# Side-chain substitutions in a minibinder for the ribonuclease P protein

A helical phenylalanine, surrounded by nonpolar neighbors and a rim of arginines and lysines, distinguishes this site on the ribonuclease P protein component from Alphaproteobacteria. All structures here are computed, so every effect on binding is a prediction rather than a measurement.

Target sequence: MSPRLVHLKNRGEFLKVAAARRKFVTPSLILQARPHEQGEKGEAAPIRVGFTVSRKVGNAVVRNRVRRRLRAAADEILPEFAGANSDFVVIGRRAALDEDFTTLAGHLKSALAKYDKNISGQTDKRRPGKKPARKPGQKIHK

Starting 63-residue minibinder: SPELDAFYDAMTEEEEREFFAALGLDPSLADEYDLGAFVNLDNPEERAEFRAFRAKLRARAAQ

The two are predicted to dock like this:
């Protein structure tokens, strides 16, 4: 097994990601992201990931299937983004239940690519590790 | 966790929001997050929180 993805384990870590207000919506999933802060150092865990699927998607059987599919997609795609030094939460949507796996993984890759550009500053931005509330262009466009 | 899943599936939408609020969480998080993101039954304190809430709902239903 390649270096395993480290999973978010506790309530506070999920809450920090939600509070960062960086959300990237796709047809089958939503990616939330929080860049690590300077002093956090992510060398032992450059990326950490959590998965969640609300009751609106289905019962436990359905939610567990969606989580397994999201985890498989993350195992394939997230290593390409290890340099992001970030925590992620992948929120499953109903379409993830039966979406073609290649398409599902493509949605995750697309969301991560958008995030990666956002934090790298390739979009002509500053990214001093501080980010006010986003200006227009808040991501989750919404 | 089968224990968490079984109870979570049985909750009404209002009970779910009540539980999130009892944990000090914005109830709107339930629109995107399942309870398992915020309750880890391997953590004794979180396990006790969950079981106390479950007991409260069961006592309410028995009335």
């Amino acid at each position: 097994m390649s270096p395993r993805l480290v999973h978010l384990k506790n309530r506070g870590e999920f809450l920090k990601v939600a509070a960062a207000r960086r959300k990237f919506v796709t047809p089958s999933l939503i990616l939330q992201a929080r860049p690590h802060e300077q002093g956090e150092k992510g060398e032992a865990a450059p990326i950490r990931v959590g998965f969640t699927v609300s009751r609106k998607v289905g019962n436990a059987v359905v939610r567990n299937r969606v989580r397994r599919r999201l985890r498989a997609a993350a195992d394939e795609i997230l290593p390409e983004f290890a340099g992001a030094n970030s925590d992620f939460v992948v929120i499953g949507r109903r379409a993830a239940l039966d979406e073609d796996f290649t398409t599902l993984a493509g949605h995750l890759k697309s969301a991560l690519a958008k995030y990666d550009k956002n934090i790298s500053g390739q979009t002509d931005k500053r990214r001093p590790g501080k980010k006010p509330a986003r200006k227009p262009g808040q991501k989750i466009h919404k | 966790s089968p224990e968490l899943d079984a109870f979570y599936d049985a909750m009404t939408e209002e009970e779910e929001r009540e539980f999130f609020a009892a944990l000090g969480l914005d109830p709107s998080l339930a629109d995107e997050y399942d309870l398992g993101a915020f309750v880890n039954l391997d953590n004794p304190e979180e396990r006790a929180e969950f079981r106390a809430f479950r007991a409260k709902l069961r006592a309410r239903a028995a009335q």

That phenylalanine is the target's Phe14, and the binder's Tyr33, Ala37 and Phe38 gather around it. Each step alters the binder and is compared with the baseline, the best design so far.

## 1. Positions 8, 13, 23 and 33

If glutamate is put in place of Tyr8, aspartate in place of Glu13, glutamine in place of Leu23 and glutamine in place of Tyr33, binding is likely to be far poorer. No reliable complex emerges. The loop residue Tyr33 originally touches the target's Phe14, Ala18, Thr52 and Val89 and hydrogen-bonds to its Gln32. Glutamine probably covers this largely nonpolar patch poorly, although the other substitutions may contribute.

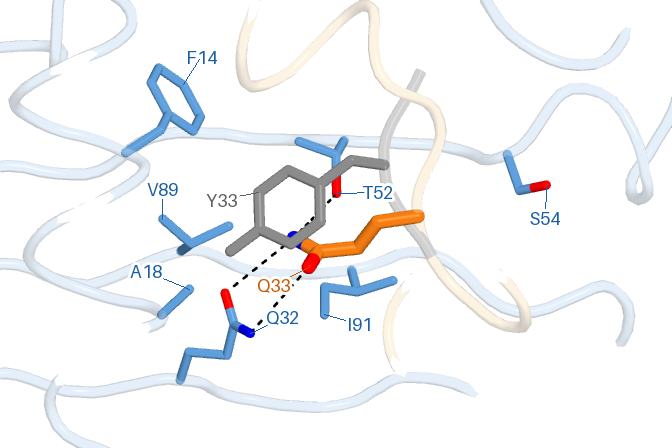
Glutamine in place of Tyr33 near target Phe14, Gln32 and Val89, with the old side chain gray, the new one orange and target residues blue. Throughout, dashed lines are the polar contacts of just the one model drawn; a bond that most other predictions lack is treated as absent in the text.

## 2. Position 16

After tryptophan is put in place of Glu16, the binder is predicted to hold the target far more loosely than the baseline does. Glu16, in helix 2, forms a salt bridge with target Arg55, whereas the variant has no dependable placement. The bulky indole may not fit here.

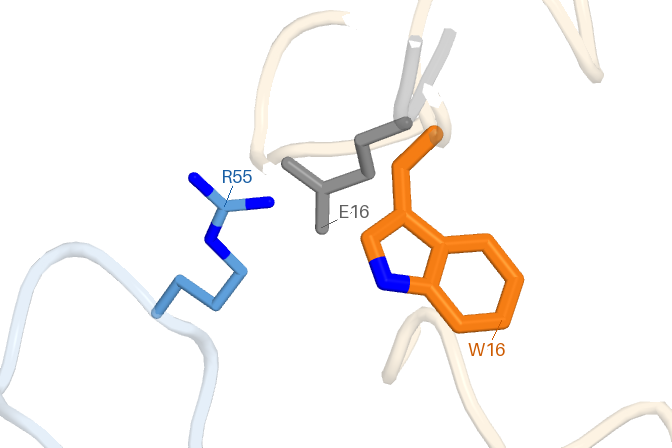
Tryptophan in place of Glu16 beside target Arg55, overlaid on the earlier pose.

## 3. Positions 5, 23, 32 and 46

Under isoleucine in place of Asp5, valine in place of Leu23, alanine in place of Glu32 and arginine in place of Glu46, predicted binding is much worse. The complex cannot be modeled with confidence. Alanine cannot reproduce Glu32's salt bridge with target Lys23, and the new arginine might repel target Arg11, which Glu46 touches. Neither effect is isolated.

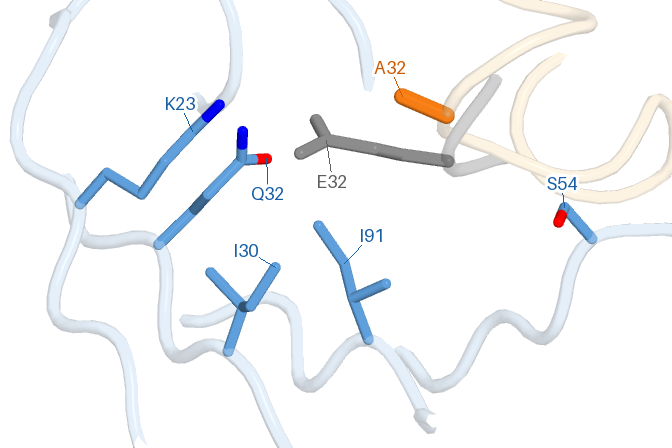
Alanine in place of Glu32 near target Lys23 and Ile91, overlaid on the earlier pose.

## 4. Positions 8, 9, 31 and 38

Our calculations indicate that proline in place of Tyr8, glutamate in place of Asp9, glutamate in place of Asp31 and leucine in place of Phe38 together strongly disfavor complex formation. The binder shifts, and salt bridges to target Arg63 and Lys56 disappear. Leu38 only grazes target Arg11, Phe14 and Leu15, where the phenyl ring rested. Proline may also distort helix 1.

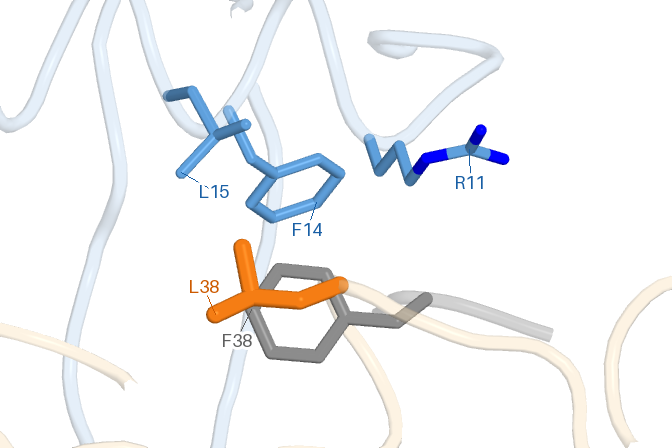
Leucine in place of Phe38 near target Arg11, Phe14 and Leu15.

## 5. Positions 9, 31, 40 and 46

With proline in place of Asp9, tyrosine in place of Asp31, histidine in place of Asn40 and glutamine in place of Glu46, predicted binding weakens sharply. No credible arrangement remains. The two aspartates originally pair with target Arg63 and Lys56, so losing their charges is one plausible cause.

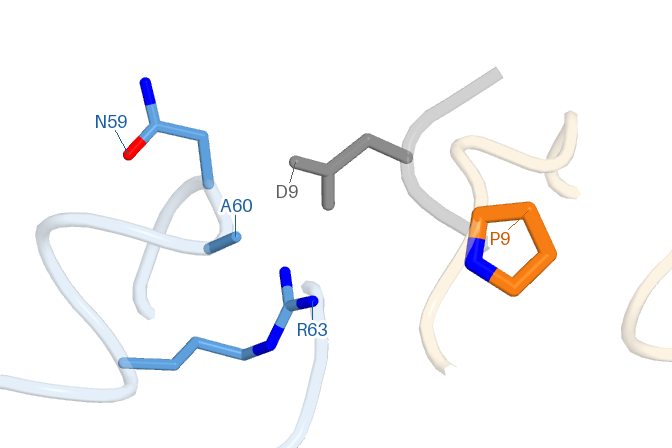
Proline in place of Asp9 near target Asn59, Ala60 and Arg63, overlaid on the earlier pose.

## 6. Position 16

If valine is put in place of Glu16, binding is likely to be better. Valine only brushes target Arg55, but the binder's Glu13 takes over the salt bridge, and a few nonpolar contacts elsewhere lapse. Considered alongside tryptophan, this suggests that position 16 needs modest size more than charge. This variant becomes the baseline.

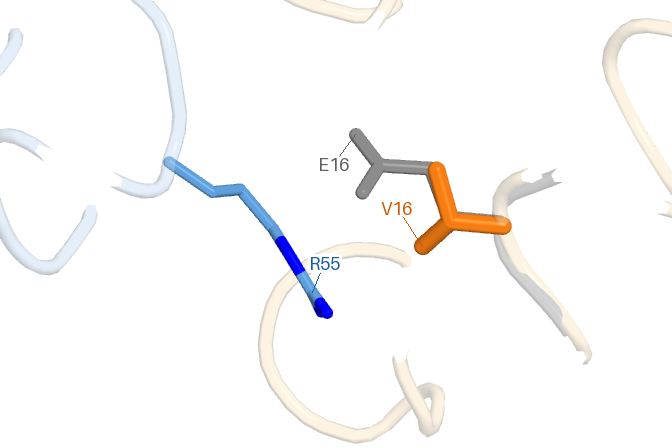
Valine in place of Glu16 beside target Arg55.

## 7. Positions 23, 32, 33 and 49

After phenylalanine is put in place of Leu23, glutamine in place of Glu32, tryptophan in place of Tyr33 and aspartate in place of Glu49, the modeled hold on the target is far looser than the baseline's. Trp33 still touches target Phe14 but lacks tyrosine's contacts with target Gln32 and Val89. The salt bridge to target Lys23 goes, as does Phe38's backbone hydrogen bond to target Arg11. The larger ring may unsettle the loop, though it is not tested alone.

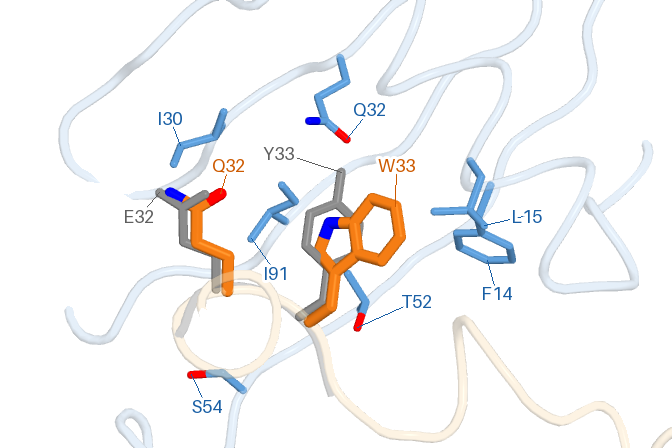
Tryptophan in place of Tyr33 and glutamine in place of Glu32 near target Phe14, Gln32 and Ile91, with the old binder overlaid on the new pose.

## 8. Positions 8, 9, 13 and 31

Under aspartate in place of Tyr8, methionine in place of Asp9, serine in place of Glu13 and glutamate in place of Asp31, computed binding is far worse. Asp8 pairs with target Arg55 and Arg63, replacing the salt bridges of Glu13 and Asp9, while Glu31 loses contact with target Lys56. Relocating charge apparently does not make up for the original side chains.

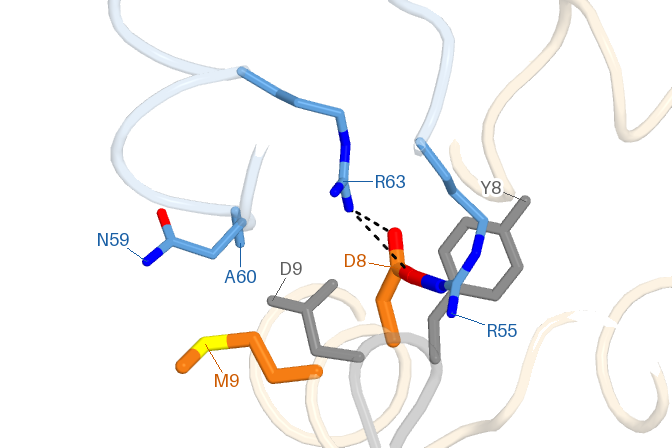
Methionine in place of Asp9 and aspartate in place of Tyr8 near target Arg55, Ala60 and Arg63.

## 9. Position 25

Our calculations indicate that tyrosine in place of Leu25 strongly disfavors complex formation. Either loop residue touches target Leu15, but Phe38 now leaves target Phe14, and Glu13 loses its bridge to target Arg55. The larger ring may displace its neighbors.

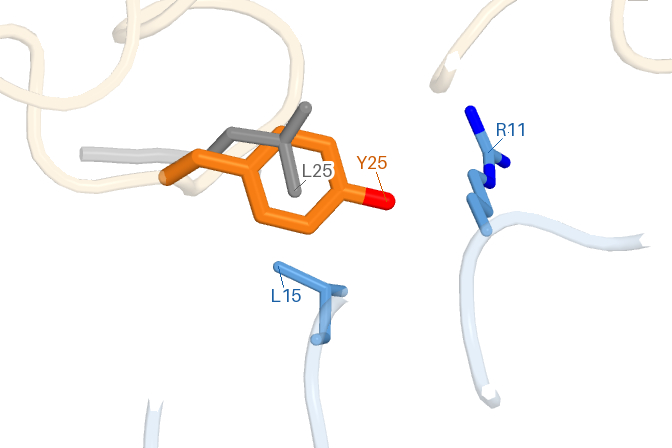
Tyrosine in place of Leu25 near target Arg11 and Leu15.

## 10. Position 37

With tyrosine in place of Ala37, predicted binding weakens greatly. The ring reaches beyond target Phe14 to Gly50, Phe51, Thr52 and Val89. However, the binder's Tyr33 loses Phe14, and its Asp31 loses the bridge to target Lys56. The two tyrosines probably compete for one patch.

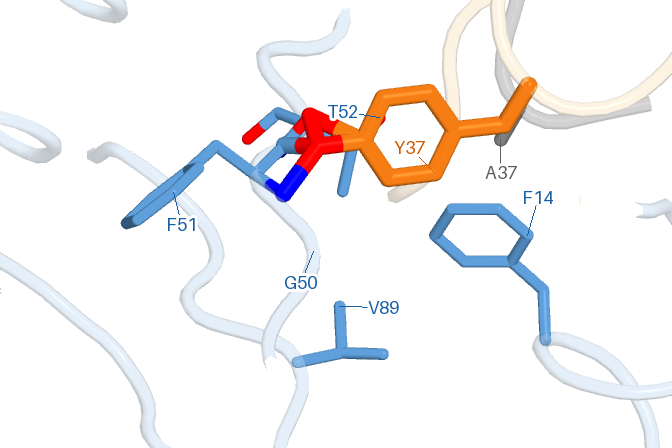
Tyrosine in place of Ala37 near target Phe14, Phe51, Thr52 and Val89.

## 11. Positions 31, 33, 37 and 38

If tryptophan is put in place of Asp31, histidine in place of Tyr33, asparagine in place of Ala37 and serine in place of Phe38, binding is likely to be much poorer. The binder finds no trustworthy position. Every binder residue touching target Phe14 becomes more polar, which plausibly dismantles the hydrophobic center.

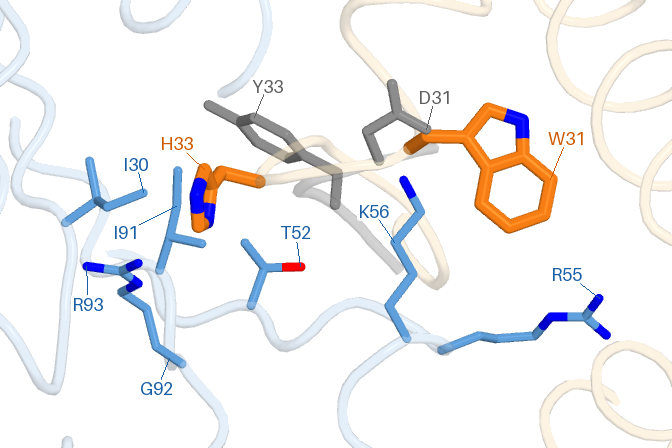
Histidine in place of Tyr33 and tryptophan in place of Asp31 near target Thr52, Lys56 and Ile91, overlaid on the earlier pose.

## 12. Position 31

After isoleucine is put in place of Asp31, the binder is expected to hold the target far more loosely than the baseline does. This helix 3 position keeps its backbone hydrogen bond to target Ser54 but loses both the salt bridge and the close contact with target Lys56. A short acidic side chain appears better suited to this basic edge.

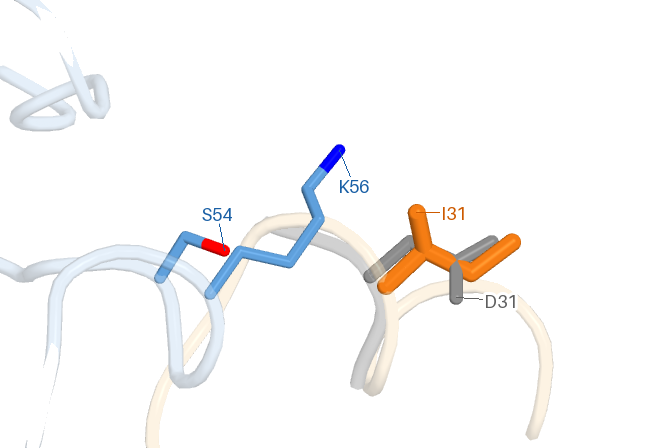
Isoleucine in place of Asp31 near target Ser54 and Lys56.

## 13. Positions 5, 31, 32 and 46

Under tyrosine in place of Asp5, glutamate in place of Asp31, aspartate in place of Glu32 and serine in place of Glu46, predicted binding is worse. Asp32 bridges target Lys23 and Lys56, taking over the latter from position 31. Tyr5 and Ser46 lose their contacts with target Ala60 and Arg11, and Asp34 loses its bridge to target Arg67. These losses may outweigh the new pairing.

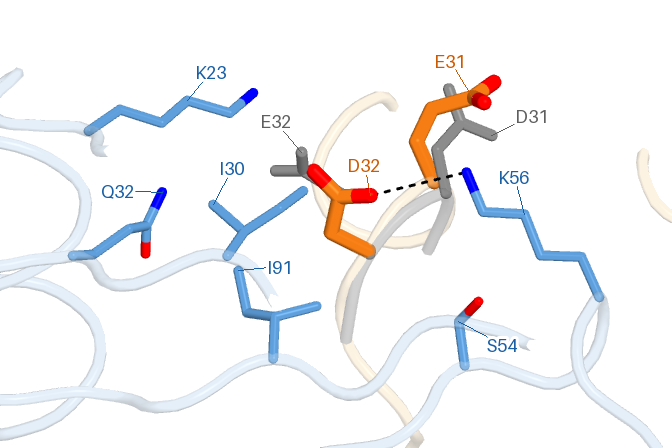
Aspartate in place of Glu32 and glutamate in place of Asp31 near target Lys23, Ser54 and Lys56.

## 14. Position 38

Our calculations indicate that tryptophan in place of Phe38 strongly disfavors complex formation. The indole keeps the contacts with target Arg11, Phe14 and Leu15, and changes elsewhere are mostly gains. The contacts do not explain this result.

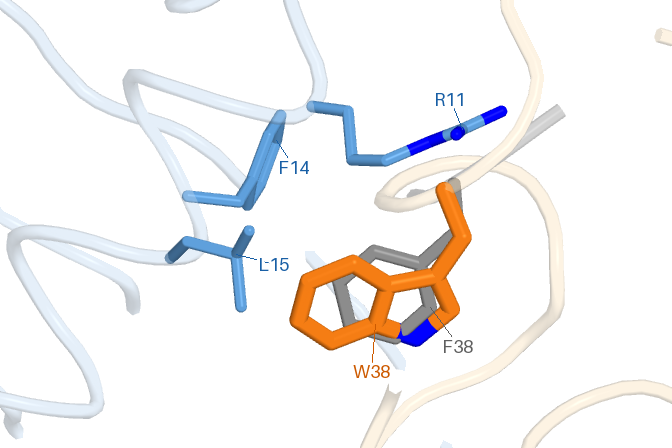
Tryptophan in place of Phe38 near target Arg11, Phe14 and Leu15.

## 15. Position 49

With tyrosine in place of Glu49, predicted binding weakens. This helix 4 position loses its salt bridge to target Arg11, and that arginine also loses its contact with Glu46 and its hydrogen bond to Phe38's backbone. The carboxylate may hold Arg11 in position.

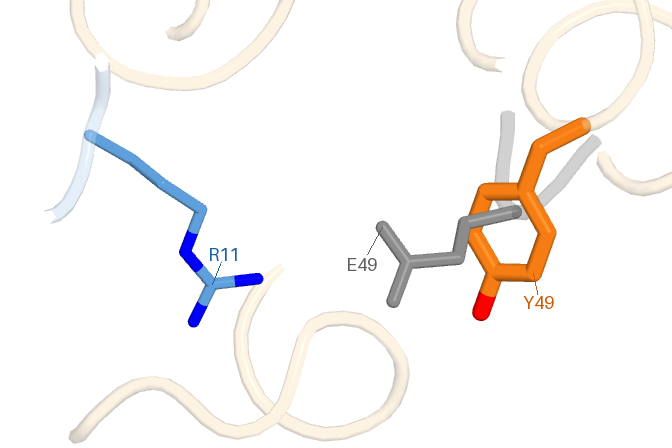
Tyrosine in place of Glu49 near target Arg11.

## 16. Positions 32, 36, 46 and 50

If aspartate is put in place of Glu32, glutamine in place of Gly36, glutamine in place of Glu46 and tyrosine in place of Phe50, binding is likely to be better. Gln36 adds a loop hydrogen bond to target Arg67, while Tyr8 and Val16 settle against target Arg63 and Arg55, respectively. Asp32 keeps target Ile91 but not the Lys23 bridge, Gln46 only skims target Arg11, and Tyr50 makes no lasting contact. No single substitution can be credited, and all four are carried forward.

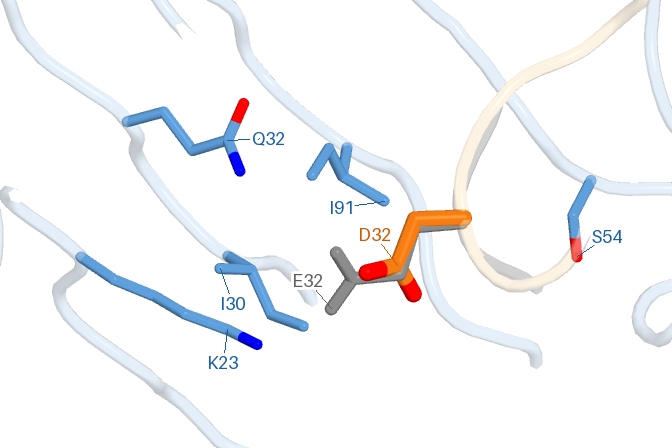
Aspartate in place of Glu32 near target Lys23 and Ile91.

## The final design

The best design combines steps 6 and 16. It has a confidently modeled interface and is predicted to bind far better than the starting design.

Final sequence: SPELDAFYDAMTEEEVREFFAALGLDPSLADDYDLQAFVNLDNPEQRAEYRAFRAKLRARAAQ

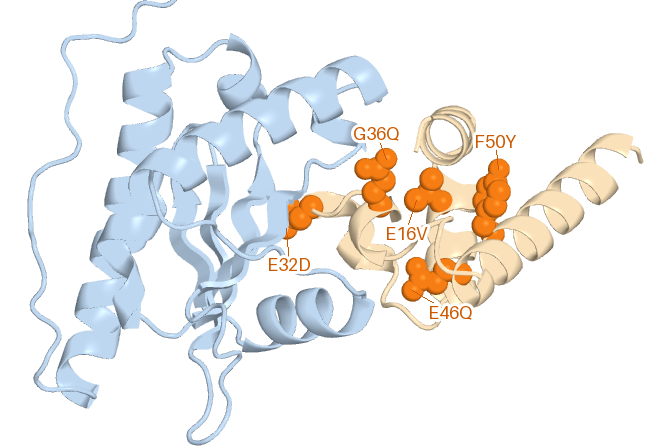
The final complex, with the target pale blue, the binder pale orange and side chains that differ from the start as orange spheres.

## What the target wants from a binder

The predictions favor a closely fitted nonpolar center around target Phe14 and Leu15: tyrosine at binder position 33, alanine at 37, phenylalanine at 38 and leucine at 25. Enlarging 25, 37 or 38 is strongly disfavored even where contacts increase. The evidence for Tyr33 comes only from combined substitutions.

Around the rim, the models favor acidic partners for the target's arginines: Glu49 for Arg11, Glu13 for Arg55, Asp9 for Arg63 and Asp34 for Arg67, although only Glu49 is tested alone. Aspartate is also preferred at 31, even though its bridge to target Lys56 is absent from the final model. Position 16 favors compact valine over glutamate or tryptophan, and glutamine at 36 offers a possibly useful hydrogen bond. The predictions argue against crowding the center, making it polar, or exchanging Asp31 or Glu49 for bulky uncharged residues.